How does a protein get a grip on a patch where greasy side chains lie beside charged ones and bare backbone? That was the chemical problem posed by a site built from the helices, strands and loops of an ABM domain-containing protein from Burkholderiales. The binder was a nanobody. Every structure and outcome here was predicted by computer, and none was measured.

The target sequence: MNITRINTFVAKDGMEKSLREFLVSIVPLVEQSQGCASCQLLQNQHKPNEFILIEAWDSVSAHKASLKNIPPEKFSVVAPMLANPPTGSYYAAQI

The starting nanobody: QVQLVESGGGLVQAGDSLRLSCAASGRTFGVAIMAWFRQAPGKEREFVAAILLRSGITYYADSVRGRFTISKDNAKNTVNLRMNSLKSEDTAIYYCAAEPLSLLFMIPDPEAYDYWGQGTQVTVSS

Predicted starting complex, target first:
């Protein structure tokens, strides 16, 4: 079963460049994860502090397993850059 | 292997304060995040607040920011939720949750949390 994960990240004012650089560094780690078919980083054209990762996974379990393997220090680095906790959901293709 | 026990729920009037506690026991050494969620009748479980146990960094849902405070007591493996200026819409079962990894990309997502308490009822009368 294929599943799409869409995550939204909002930078604190003045942290947009730092957050983008962090997310750019994460994309290869996500893409190399077992069960990942693709990962795309997007920035909102009118809200430069808002970013989206769109990820294609074989399963919800594959996505969750990938996050358990991320070094804990990467989470500590990004936490001060965020205005709010990242949000996200799983989406199943309808066609 | 982590057990969570919530306490401090009850019936209060709008405008009152209440303090919830969540005691963690078992193999708690590896727990990285503790959080509060709530579920009102007929609604999905929603994120309330979280704390990163190592750094002390906190996160809040917009609906509670400025009214609720999450804090930790490392000596007791306890996380507290102080709820001020309670409103009738705060009526819900409040659940403590724990996650052994720092899944910052999923903090508000109940799917991220491996361990859950049984919940404590908070009822706010108008």
């Amino acid at each position: 079963m294929n599943i799409t994960r869409i995550n939204t990240f909002v930078a604190k004012d003045g942290m947009e460049k730092s957050l983008r650089e962090f997310l750019v560094s994460i994309v290869p780690l996500v893409e190399q994860s077992q069960g990942c078919a693709s990962c795309q980083l997007l920035q909102n054209q009118h809200k430069p502090n808002e970013f989206i990762l769109i990820e294609a996974w074989d399963s919800v379990s594959a996505h969750k397993a990938s996050l358990k393997n991320i070094p804990p220090e990467k989470f500590s680095v990004v936490a001060p850059m965020l205005a709010n906790p990242p949000t996200g959901s799983y989406y199943a293709a309808q066609i | 292997q982590v057990q969570l026990v919530e306490s401090g729920g009850g019936l209060v009037q709008a405008g009152d304060s209440l303090r919830l506690s969540c005691a963690a026991s078992g193999r708690t050494f590896g727990v990285a995040i503790m959080a509060w969620f709530r579920q009102a009748p007929g609604k999905e479980r929603e994120f309330v607040a979280a704390i990163l146990l190592r750094s002390g960094i906190t996160y809040y849902a917009d609906s509670v920011r400025g009214r609720f405070t999450i804090s930790k007591d490392n000596a007791k493996n306890t996380v507290n939720l102080r709820m001020n200026s309670l409103k009738s819409e705060d009526t819900a079962i409040y659940y403590c949750a724990a996650e052994p990894l720092s899944l910052l990309f999923m903090i508000p997502d109940p799917e991220a949390y491996d361990y859950w308490g049984q919940g404590t009822q908070v009822t706010v009368s108008s």

Numbering runs sequentially along each chain, without an antibody scheme. The residues changed belong to the nanobody, and those they touch belong to the target. Each variant was made from the best design so far, the incumbent, and compared with it.

The starting design had no reliable placement on the target, so there were no contacts to go on. Upon Y59M in CDR2 and D109E in CDR3, the complex was predicted to form more readily, and this variant became the incumbent. M59 lay against F75 and P85, while E109 made a salt bridge with R5. Either change could have helped.

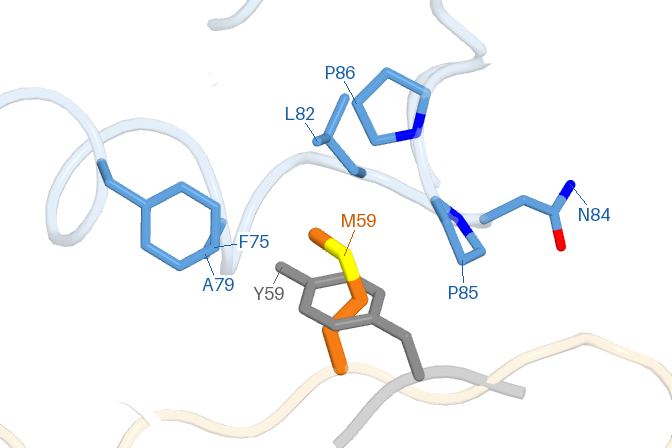
Y59M near target F75 and P85, with the old side chain gray, the new one orange and target residues blue. Dashes in these pictures mark polar contacts in a single prediction; the description keeps to bonds found in a majority of the models.

Next came F105E and M106R in CDR3. F105 had nestled against F9, F22 and P86, and M106 against H63, K64 and L67. The substitutions greatly reduced predicted affinity, and no convincing complex remained. Burying a charge among hydrocarbons is costly, which may explain it.

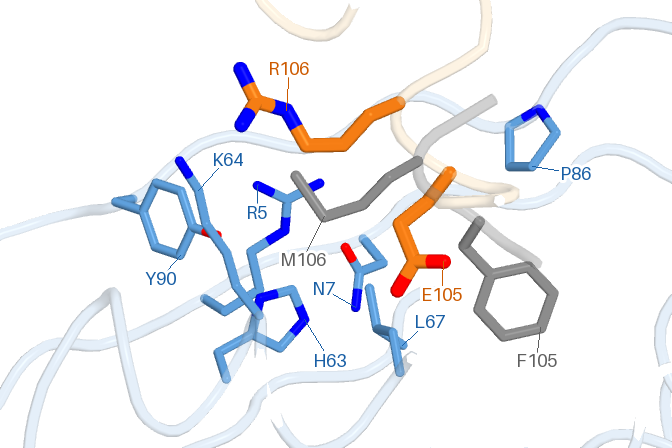
F105E and M106R, with target H63, K64, L67 and P86.

I57R replaced a CDR2 residue that touched S76, while F105L altered the contact with F9, F22 and P86. The computed verdict was strongly unfavorable, again without a dependable placement. Leucine is greasy too, so size or ring shape may have mattered, though the arginine could equally have been responsible.

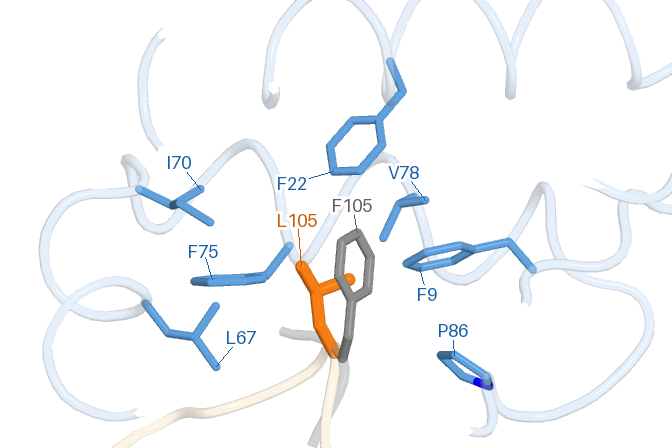
F105L, with target F9, F22 and P86.

L52W enlarged a CDR2 residue resting on F75, and F105A removed the ring beside F9 and F22. With these changes, affinity was expected to fall steeply, and the model could not settle on a complex. The repeated pattern suggested that position 105 needed phenylalanine, although it was never changed alone.

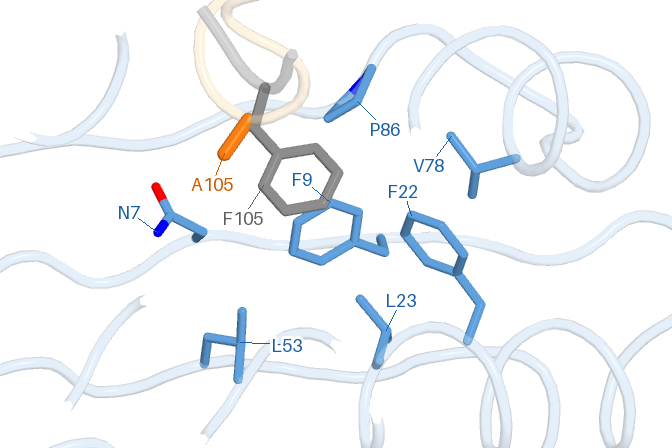
F105A, with target F9, F22 and P86.

So we were still working from M59 and E109. In CDR3, L101 touched K68 and E109 paired with R5. Upon L101I and E109D, the modelled complex formed less readily. Both contacts survived, and the nanobody even gained packing elsewhere, so the contacts offered no clear explanation.

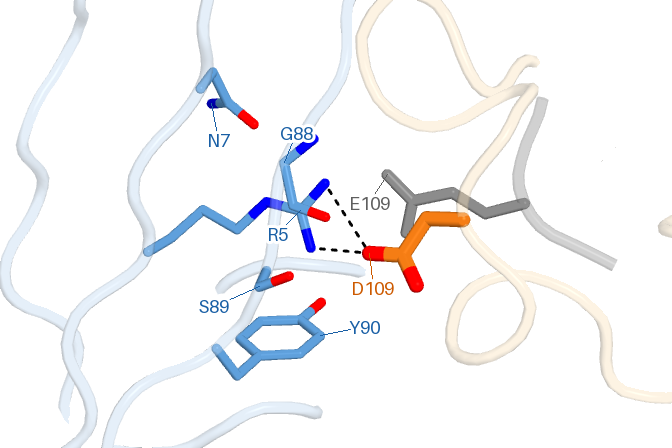
E109D, with target R5, N7 and Y90.

M59Y restored tyrosine where methionine had touched F75 and P85, and P108G removed a CDR3 proline that also touched P85. The substitutions greatly enhanced predicted affinity, giving a new incumbent. Y59 hydrogen-bonded to the backbone of A79 and lay against N84 and P85, whereas G108 only grazed P86. The nanobody's L104 now reached A79, and its F105 reached L67 and F75, while some other packing was lost. Tyrosine's hydrogen bond and glycine's flexibility could both have contributed.

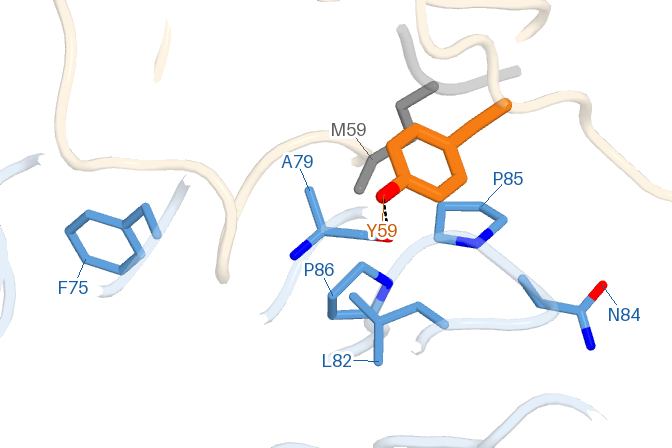
M59Y, with target F75, A79, N84 and P85.

Then came Y59H alone, replacing the ring that met A79, N84 and P85. The prediction was sharply unfavorable. Histidine kept only the P85 contact. Its shorter side chain probably could not span the distance to the A79 backbone.

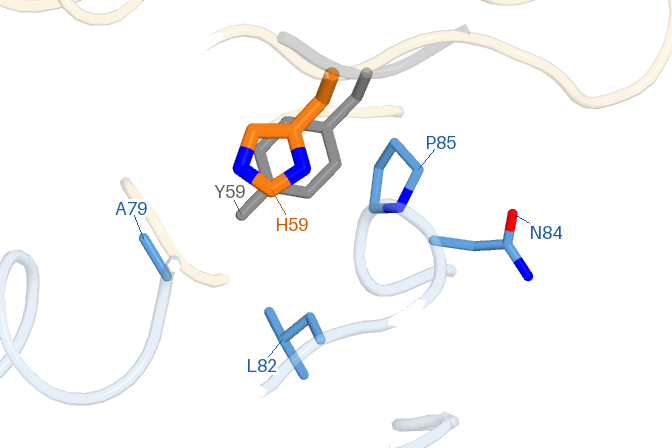
Y59H, with target A79, N84 and P85.

Y59N changed that same tyrosine, together with L101E at a leucine now resting on P72. Given this pair, affinity was expected to decrease. N59 touched F75 without bonding to A79, and E101 merely brushed P72. The nanobody's framework found new hydrogen bonds, but its I57 lost A79 and P80. Shortening one side chain and charging the other plausibly both cost packing.

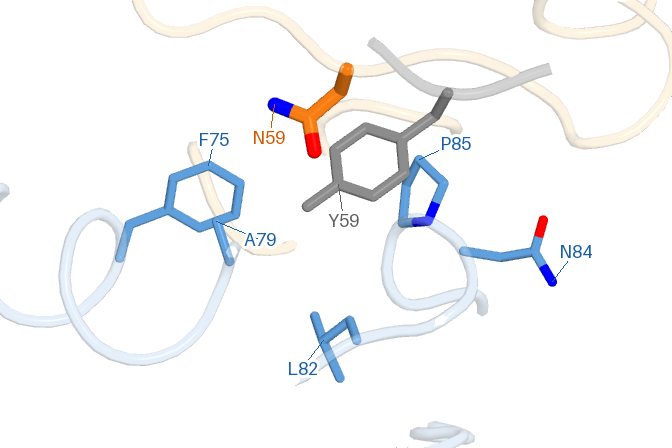
Y59N, with target F75, A79, N84 and P85.

L101 still lay on P72, and the backbone of E111, also in CDR3, hydrogen-bonded to K64. Upon L101I and E111D, the complex was predicted to form more readily, and both changes were kept. I101 touched F75 as well as P72, and D111 retained the backbone bond. Isoleucine's branching may have suited this surface, but L101I had also appeared in an earlier losing variant, so the credit was uncertain.

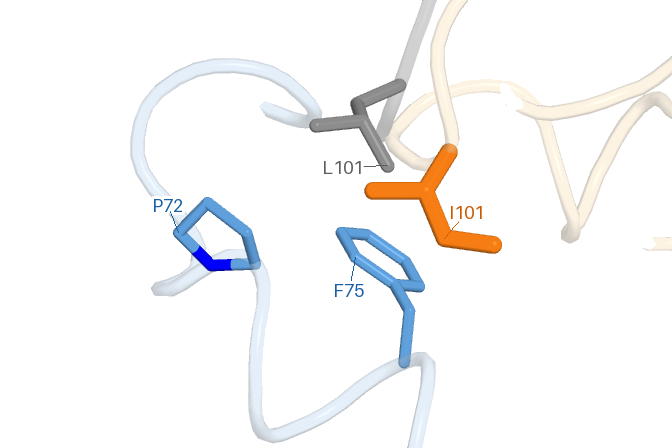
L101I, with target P72 and F75.

In CDR3 again, S102W replaced a serine beside F75, and E109Q neutralized the glutamate that paired with R5 and lay on G88. These substitutions severely reduced computed affinity. W102 spread across L67, K68 and F75, and Q109 hydrogen-bonded to R5 and the G88 backbone, but the nanobody's M106 lost H63. Hydrogen bonds may have been a poor exchange for the salt bridge, or tryptophan may have crowded the loop.

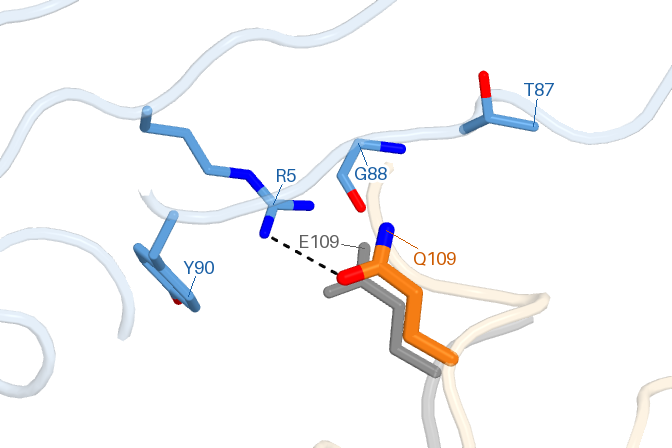
E109Q, with target R5 and G88.

What about I57F and I107W? I57 sat on A79 and P80, and I107, in CDR3, on P85. The modelled effect was heavily unfavorable. F57 kept the same partners, and W107 added F75, A79, L82 and P86. However, the nanobody's L104 lost A79, F105 lost F75, and D111 lost its bond to K64. The big indole seems to have won its contacts at its neighbors' expense.

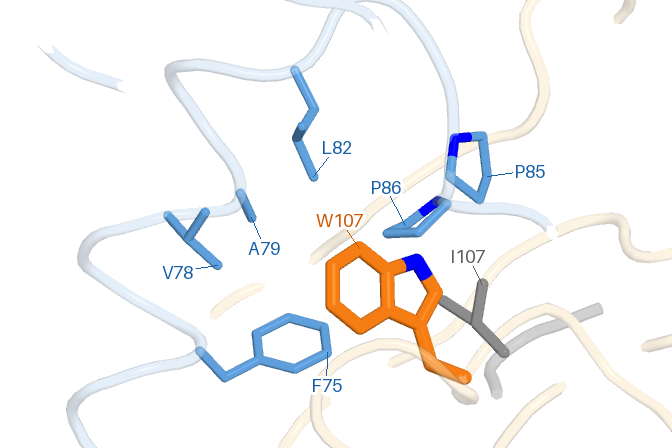
I107W, with target F75, A79, L82 and P85.

I101T put a hydroxyl where isoleucine met P72 and F75, and D111W replaced the acid whose backbone bonded to K64. In that event, affinity was expected to drop drastically. No credible placement emerged, leaving lost greasiness, lost charge and added bulk all as possible causes.

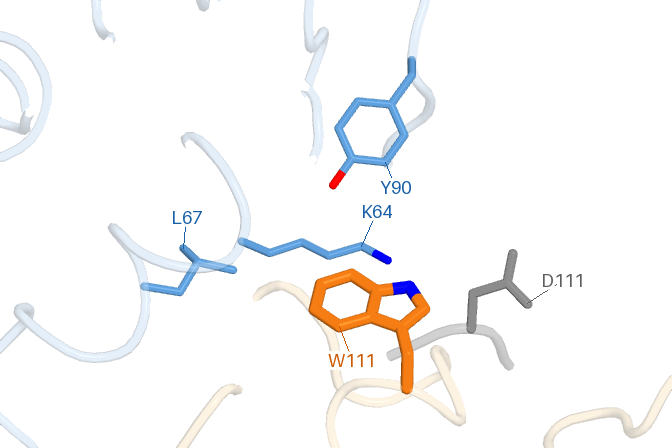
D111W, with target K64, L67 and Y90.

Y59 and I107 both leaned on P85, with the tyrosine also meeting A79 and N84. Upon Y59T and I107V, the predicted complex formed far less readily. T59 kept just P85, V107 scarcely reached P86, and the nanobody shifted, costing its F105 a backbone hydrogen bond to N7. The smaller side chains apparently left this edge undersupported.

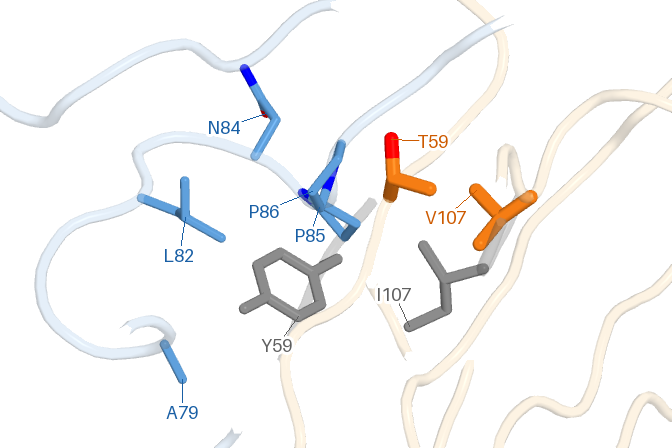
Y59T and I107V, with target A79, N84, P85 and P86.

I57L swapped the isoleucine on A79 and P80 for its isomer. The substitution was roughly neutral for predicted affinity, and the incumbent stayed. Leucine touched the same residues, suggesting that the exact branching mattered little here.

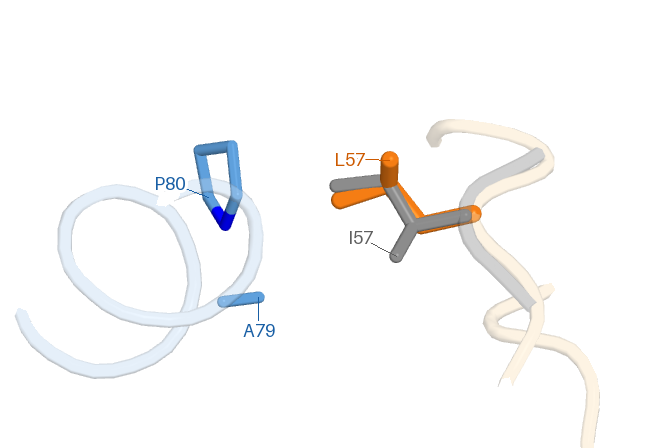
I57L, with target A79 and P80.

L103R and G108V changed CDR3 residues that had no lasting contact with the target. The computed effect was favorable, and this variant became the incumbent. V108 settled against P85 and T87, and R103 skimmed K64 and L67, although the nanobody's F47 lost P85. Valine's added packing was a plausible cause, but it was not tested apart from the arginine.

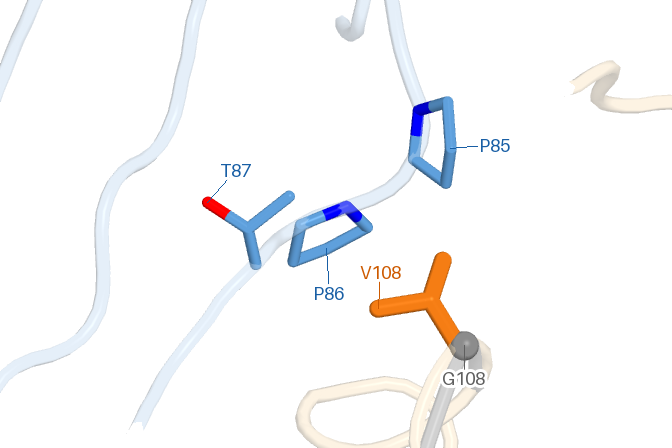
G108V, with target P85, P86 and T87.

I101L and S102R altered neighbors that both touched F75, the isoleucine also reaching P72. With these, affinity was expected to decline. L101 lost P72, and R102 lay against K68 and F75. Reduced packing or a positive charge beside lysine could have accounted for it.

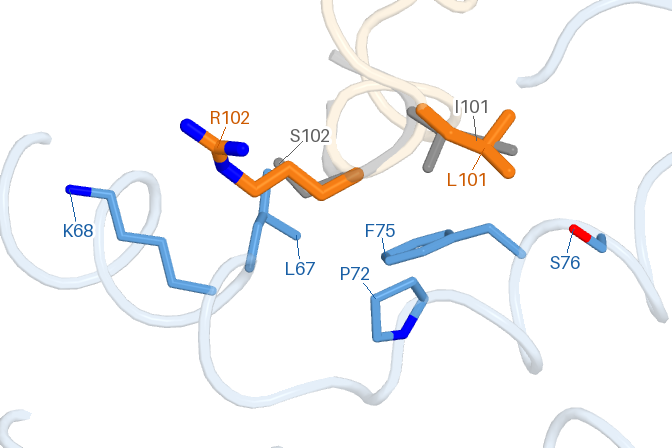
S102R and I101L, with target K68, P72 and F75.

E99A removed a CDR3 charge that made no persistent contact with the target. Upon this change, the complex was predicted to form more readily, and alanine was kept. A99 made no steady contact either, and the only new feature was the nanobody's R103 approaching the like-charged K64. The contacts did not explain the gain.

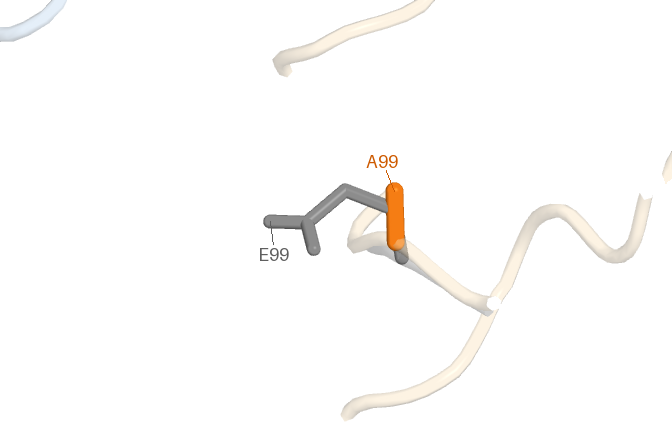
E99A, with no target residue near enough to be drawn.

That variant was the best overall, with a confidently modelled interface and far better predicted binding than the start. It carried E99A, L101I, L103R, P108V, D109E and E111D.

The final nanobody: QVQLVESGGGLVQAGDSLRLSCAASGRTFGVAIMAWFRQAPGKEREFVAAILLRSGITYYADSVRGRFTISKDNAKNTVNLRMNSLKSEDTAIYYCAAAPISRLFMIVEPDAYDYWGQGTQVTVSS

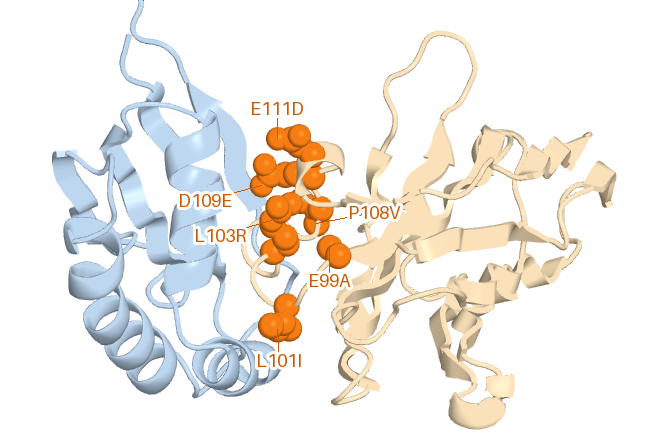
The final complex, with the target pale blue, the nanobody pale orange and side chains that differ from the start as orange spheres.

So what did this target want? The predictions favored a greasy CDR3 core. Nanobody F105 sat among target F9, F22, I26 and F75, with its backbone bonded to R5 and N7, and M106 lay along H63, K64, L67 and Y90. Medium-sized aliphatic residues at binder positions 57, 101, 104, 107 and 108 covered the target's P72, F75, A79, P80, P85 and T87.

Around that core, the predictions favored tyrosine at binder position 59, long enough to reach the target's A79 backbone, and acids at 109 and 111, forming salt bridges with its R5 and K64. They also preferred alanine to glutamate at 99. They disfavored shorter replacements for Y59 and, though only in paired changes, replacing F105, putting charge at 106, polar residues at 101, or bulk at 102, 107 and 111. Extra contacts alone were no guarantee of better predicted binding.